# Minibinder design against a Bacillales radical SAM protein

A phenylalanine at the start of a target helix was the most distinctive residue of this site, with side chains from two binder helices gathered around its ring. The target was a radical SAM protein from Bacillales, possibly just one domain of it, and the binder had 92 residues.

Target sequence: MADYRFVWNERLHIHLPELEREWELYSREVQARIIEEWELIRGRIPDLIMQLEQSINGKQAELNNEENFERSCLLNAQIAEYASRINDLHIWYRLNQELESRRHS

Starting binder: MEKVTKNEAYEALGEAEQWFLEKFKGIEVSEEIKRVLKKLLKQMSDFIYNYEGDKEKAYEKMERFKEEILEVIKNGGTPEELKEVFERITSE

Predicted structure:
Amino acid sequence: MADYRFVWNERLHIHLPELEREWELYSREVQARIIEEWELIRGRIPDLIMQLEQSINGKQAELNNEENFERSCLLNAQIAEYASRINDLHIWYRLNQELESRRHS
Amino acid sequence: MEKVTKNEAYEALGEAEQWFLEKFKGIEVSEEIKRVLKKLLKQMSDFIYNYEGDKEKAYEKMERFKEEILEVIKNGGTPEELKEVFERITSE
């Protein structure tokens, strides 16, 4: 069994790394493999973010025409969820830089 | 100095609105008050997004806004009183 895997995240619609060990305990060869595999996967993140931004824009347009308080709260909750996903995707996107830095120092 | 991002402002607005919906269970809130609150919450979200100080202070102002607005509503306050809370908190 590998000490790491890439697992589908349904909410973010992308495979994300799950490491069983502290990063520093992996050999340099395994660290390189993990980073290489993540590089290929994270290439989807900019498009995923763009799609979420488009969804937010659509909900904002609906909100502009909504007079009902409870209905507008629902729309804003949906926007907040999409915004939360975008924030999470940004954090994951930067993981490669962090791991590479820890690998070389 | 970290600033509130646009997505963070969206999250704060959504969270604040859900908080008010929960607090409104068991009390009557007029449609007029709801319309004013909707506008003020949007303006408060914009305010924290545009806040020149640090993120922590922006969030503190949002929390004060929520608590003071709820207190005014629970005491039968007027639309003008809600607007005065917003103006005071955002002018500091």

That phenylalanine, target F69, met binder L21 and F24 from helix 1 and K34, L37 and K38 from helix 2. Binder helix 1 also ran along the target past C73, N76, A83 and N87. All structures and effects here were computed, and none was confirmed by experiment. Each round applied its edits to the best design so far, called the reference, and was compared with it.

1. E11Q and L37K together made predicted affinity much lower. Binder E11 had hydrogen-bonded to target N87 and the backbone of S84, while L37 had rested against target F69. The variant could not be placed reliably, so its contacts were unknown. A charge beside the aromatic ring may have been costly, but neither edit was tested alone.

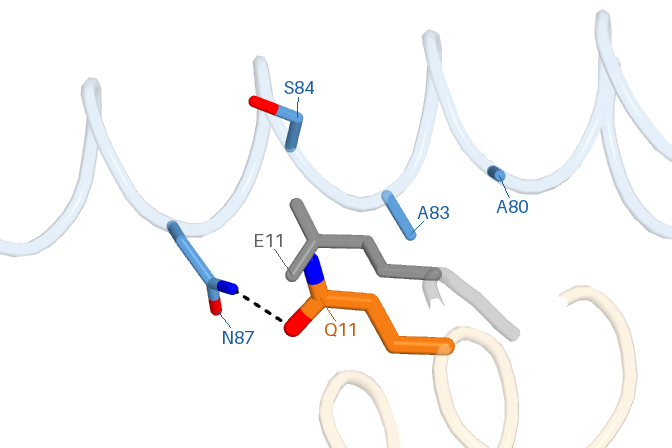
Binder E11Q near target A80, A83, S84 and N87, with the old side chain in gray, the new one in orange and target residues in blue. Only one of the repeated predictions is pictured each time, with dashes for its possible hydrogen bonds; the discussion ignores those that don't recur across predictions.

2. E11Q with Q18E, both in helix 1, was predicted to weaken binding greatly. Q11 only grazed target A80, A83 and S84, without the glutamate's hydrogen bonds. Binder Q18 had brushed target C73 and A77, and E18 found no stable partner. Losing the polar contacts at position 11 with little in return was a plausible cause, though the new charge at 18 could have contributed.

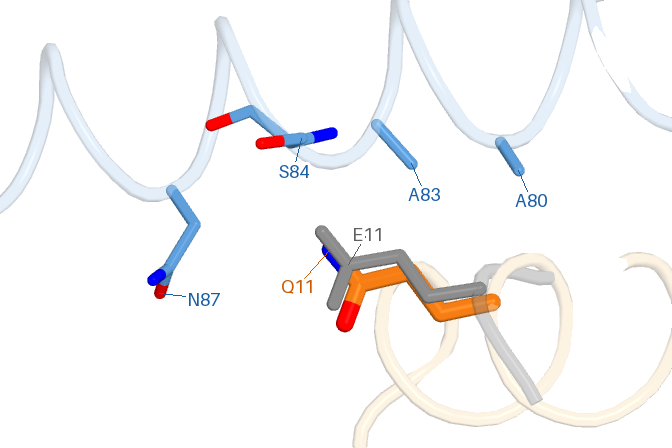
Binder E11Q with target A80, A83, S84 and N87.

3. E8M and Y10F left predicted affinity about the same. Binder E8 had only skimmed target N87, and M8 made no lasting contact. F10 kept the tyrosine's contacts with target I56, I79 and A83 and also reached Q60, which suggested that this largely nonpolar patch had little need for the hydroxyl. The starting design remained the reference.

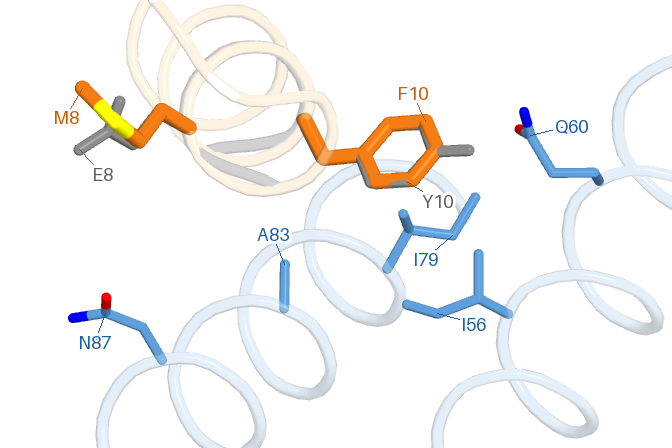
Binder Y10F and E8M with target I56, Q60, I79, A83 and N87.

4. Q18W was computed to be strongly unfavorable. The tryptophan lay against target L74 and A77, where the glutamine had made only light contact with C73 and A77. Elsewhere, binder L21 reached target E70, and the hydrogen bond to target N87 passed from binder E11 to N7. Changes so far along helix 1 suggested that the bulky ring had shifted how the helix sat.

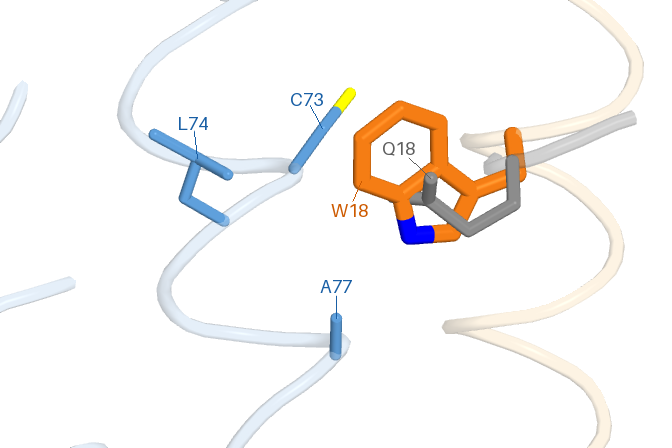
Binder Q18W with target C73, L74 and A77.

5. With E11L and L13V, predicted affinity decreased sharply. L11 covered target A80, A83 and S84 but could not make the glutamate's hydrogen bonds. Binder L13 had leaned on target N76, which the shorter valine scarcely reached, and valine is also less suited to a helix. The loss could have come from either position or both.

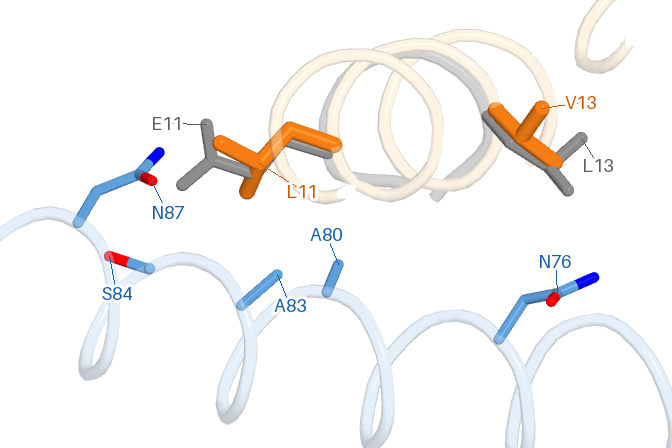
Binder E11L and L13V with target N76, A80, A83, S84 and N87.

6. E17F produced no appreciable change in predicted affinity and was not kept. Binder E17 had contacted target C73 and hydrogen-bonded to N76. The phenylalanine touched both and added F69, but gave up the bond. Binder L21 and K38 lost contact with F69, while K38 gained hydrogen bonds to target S72 and the L63 backbone. Gains and losses appeared to cancel.

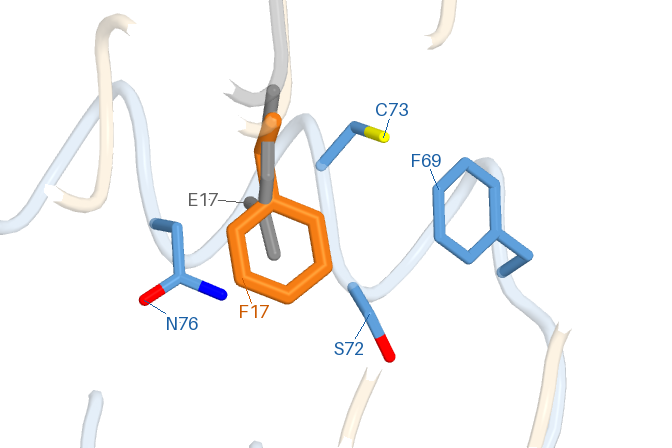
Binder E17F with target F69, S72, C73 and N76.

7. K38F, in helix 2, was predicted to weaken binding. The lysine had lain along target F69 and S72 and donated a hydrogen bond to the backbone of E66, in a loop. Phenylalanine kept the F69 and S72 contacts and added L63, but its ring has no donor group. The extra nonpolar contact apparently did not make up for the lost bond.

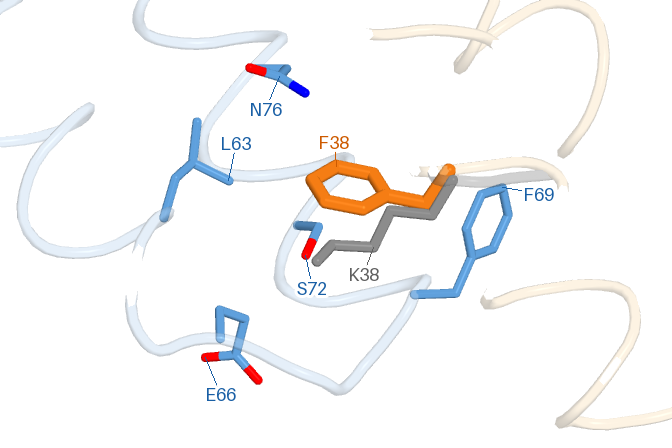
Binder K38F with target L63, E66, F69, S72 and N76.

8. Predicted affinity was lower with K34Q. The glutamine still touched target F69, but being neutral it could not keep the lysine's salt bridge with target E70. The distant hydrogen bond from binder E11 to target N87 also disappeared. The missing charge pair was the most direct explanation.

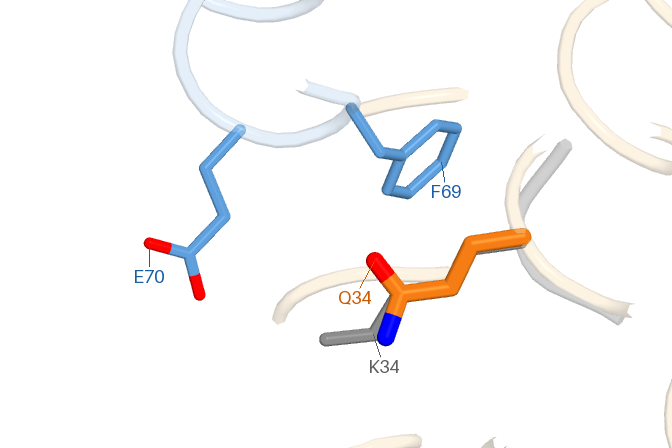
Binder K34Q with target F69 and E70.

9. L21M, in helix 1, was computed to be unfavorable. Methionine retained the leucine's contacts with target F69 and C73 and extended to E70, so the contacts alone did not explain the result. A compact, branched side chain may have fitted beside the ring better than a long, flexible one.

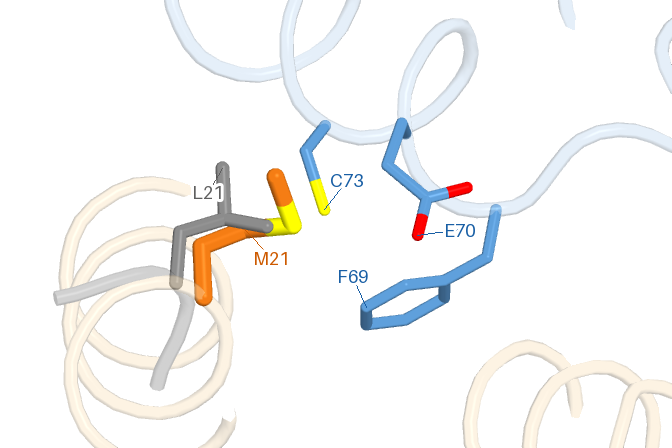
Binder L21M with target F69, E70 and C73.

10. N7K and L37F together brought a large decrease in predicted affinity. Binder N7 had sat against target A83, and L37 against F69, but the variant gave no trustworthy arrangement to compare. Lysine may have suited the nonpolar surface around A83 poorly, or phenylalanine may have crowded F69. The starting design was still the reference.

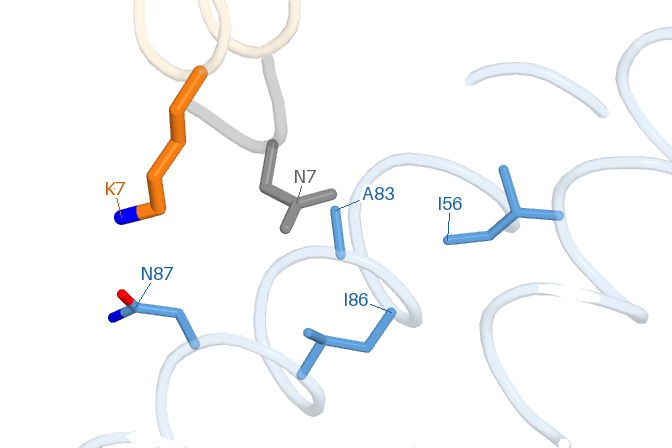
Binder N7K with target I56, A83, I86 and N87.

11. N7Y increased predicted affinity. Near the start of helix 1, the asparagine had contacted only target A83. The tyrosine kept that contact, reached I86 and hydrogen-bonded to E53. Its ring probably helped by covering nonpolar surface that the shorter residue had left open, with the hydroxyl meeting a carboxylate at the edge. This variant became the reference.

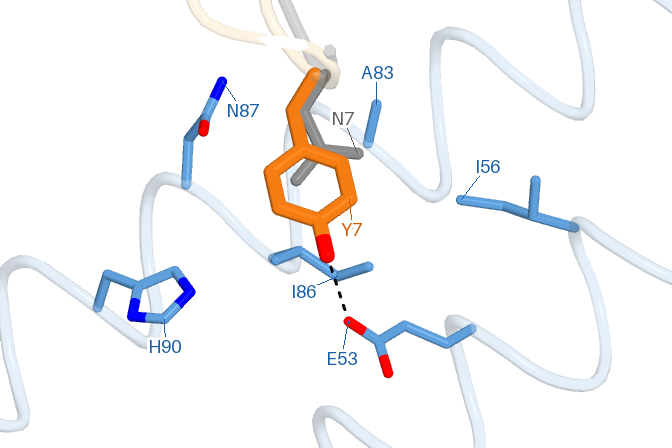
Binder N7Y with target E53, I56, A83, I86, N87 and H90.

12. Y7W was computed to be roughly neutral. Tryptophan lost the hydrogen bond to target E53 but lay against E53, I56, A83 and I86. Binder Y10 gained a hydrogen bond to target Q60, and E11 lost its bond to N87. Broader ring contact seemed able to stand in for the hydroxyl, and the reference kept Y7.

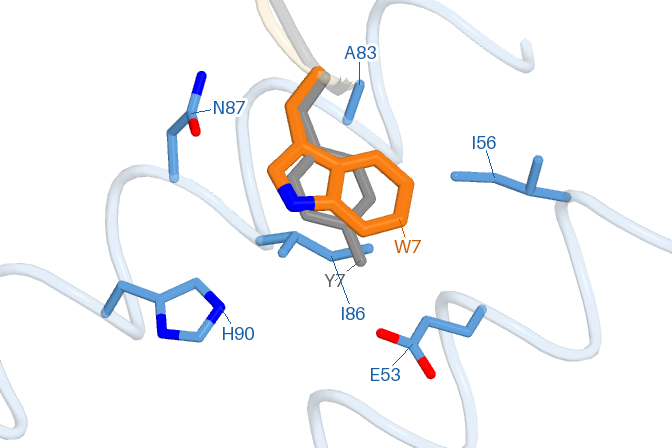
Binder Y7W with target E53, I56, A83, I86, N87 and H90.

13. E8D with E11I was predicted to strengthen binding. I11 gave up the glutamate's hydrogen bonds to target S84 and N87 and settled against A80, A83 and S84. D8 hydrogen-bonded to N87, which E8 had only brushed. The pair appeared to divide the work, with isoleucine covering small side chains and aspartate serving the amide. Leucine had touched the same residues in round 5, but with a different companion edit and reference, so neither edit here could be credited alone. Both joined Y7 in the new reference.

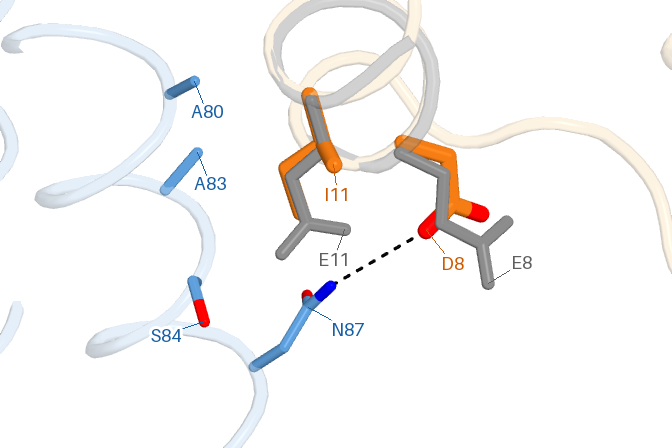
Binder E11I and E8D with target A80, A83, S84 and N87.

14. Predicted affinity was essentially unchanged by E17S and S91G, and neither was kept. S17 still contacted target C73 and hydrogen-bonded to N76, though with less side-chain contact there. Binder position 91, in helix 4, had no consistent target contact before or after. Binder L41 replaced L21 against target F69, L21 reached E70, and Y7 lay less closely against E53. A short polar residue seemed sufficient at position 17.

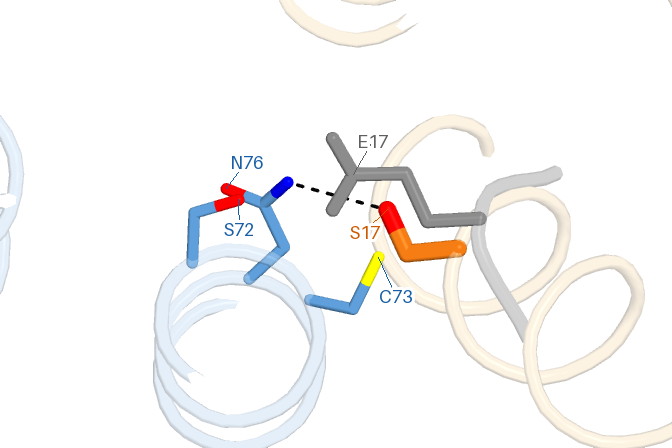
Binder E17S with target S72, C73 and N76.

15. I11A and F24Y made predicted affinity far lower. Alanine just reached target A80, where isoleucine had spanned A80, A83 and S84. At the other end of helix 1, Y24 contacted target F69 as F24 had. The emptied space at position 11 was the more visible cause, although a penalty from the added hydroxyl could not be excluded.

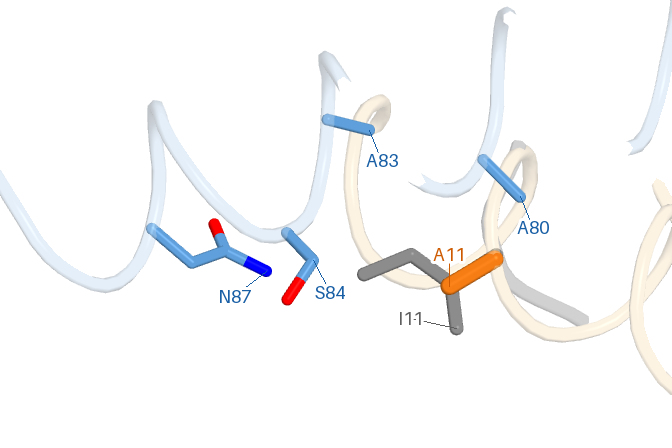
Binder I11A with target A80, A83, S84 and N87.

16. Y10N with E17L was predicted to leave binding about as strong as before, and the reference stayed. N10 kept target I79 but lost I56 and A83. L17 gave up the hydrogen bond to target N76 while touching F69, C73 and N76, and binder K38 gained a bond to target S72. Either the ring at position 10 was dispensable here or the leucine offset its loss.

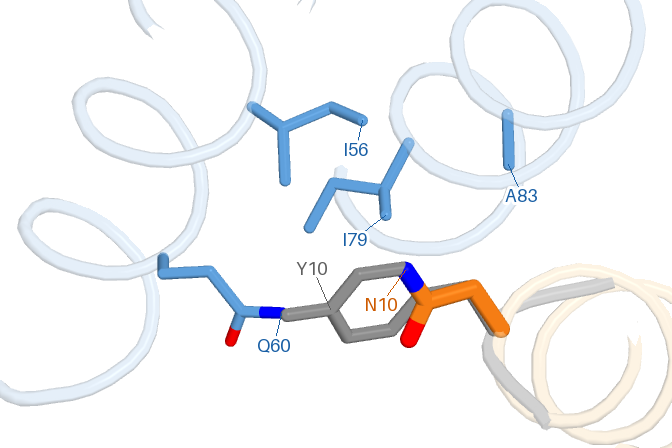
Binder Y10N with target I56, Q60, I79 and A83.

17. Y7W, now alongside D8 and I11, again had little effect on predicted affinity. As in round 12, tryptophan traded the hydrogen bond to target E53 for contact with I56 and kept touching E53, A83 and I86. The agreement suggested that a large aromatic side chain mattered more than that particular bond. Y7 was retained.

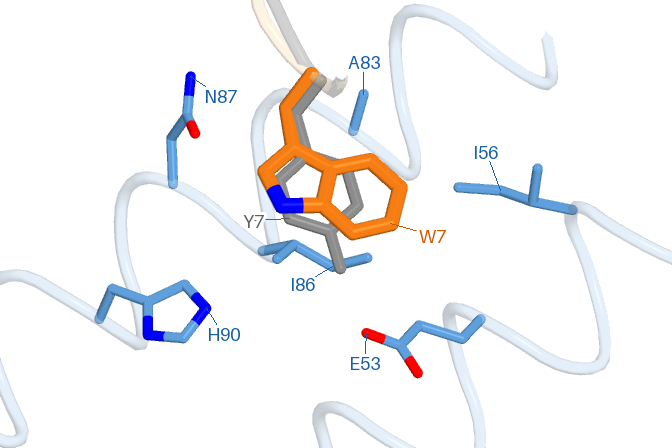
Binder Y7W with target E53, I56, A83, I86, N87 and H90.

18. E17L alone was computed to be about neutral and was not adopted. Leucine again contacted target F69, C73 and N76 without the hydrogen bond, and binder K38 again bonded to target S72. This implied that the leucine had not masked a substantial loss in round 16, and that Y10N had cost little in that setting.

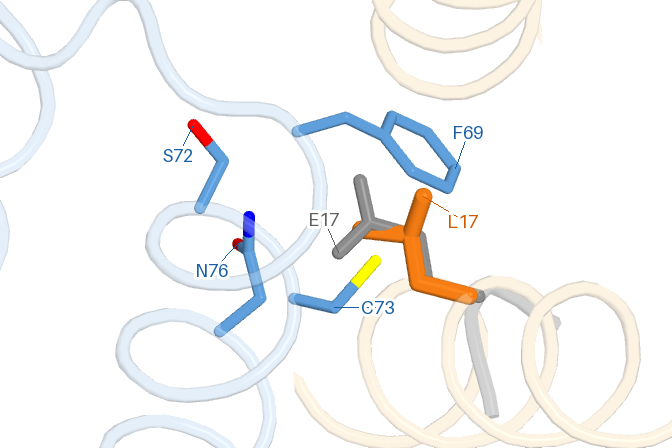
Binder E17L with target F69, S72, C73 and N76.

The best design overall was the reference from round 13, carrying N7Y, E8D and E11I. Its predicted affinity was much higher than that of the starting design, and its interface was modelled with confidence.

Final binder: MEKVTKYDAYIALGEAEQWFLEKFKGIEVSEEIKRVLKKLLKQMSDFIYNYEGDKEKAYEKMERFKEEILEVIKNGGTPEELKEVFERITSE

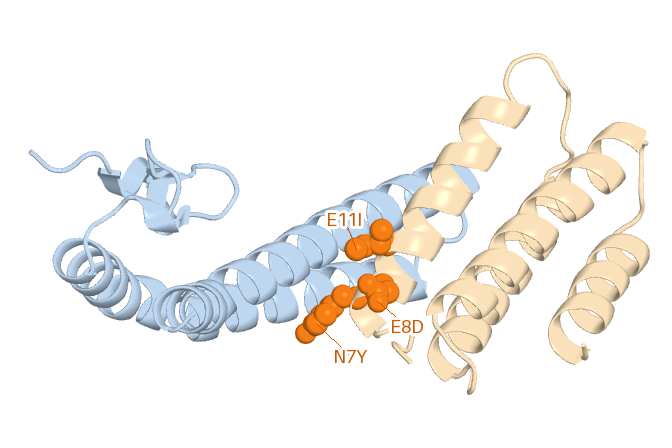
The whole final complex, with the target in pale blue, the binder in pale orange and the side chains that differ from the start as orange spheres.

Near target A83, the predictions favored a large aromatic residue at binder position 7, with tyrosine and tryptophan about equal. They also favored isoleucine at 11, over target A80, A83 and S84, paired with aspartate at 8 to hydrogen-bond with N87. Variants with glutamine, leucine or alanine at 11 all fared much worse, though each carried a second edit.

Around target F69, the predictions favored the original residues: leucine at binder 21, lysine at 34 for the salt bridge to E70, and lysine at 38 for the E66 backbone. Binder L13, F24 and L37 were best left alone on the available evidence, since they were changed only in paired edits with large predicted losses. Positions 10 and 17 tolerated both polar and nonpolar side chains. The changes to avoid were tryptophan at 18, methionine at 21, and replacements at 34 or 38 that gave up the lysines' polar contacts, even where the new side chain touched more of the target.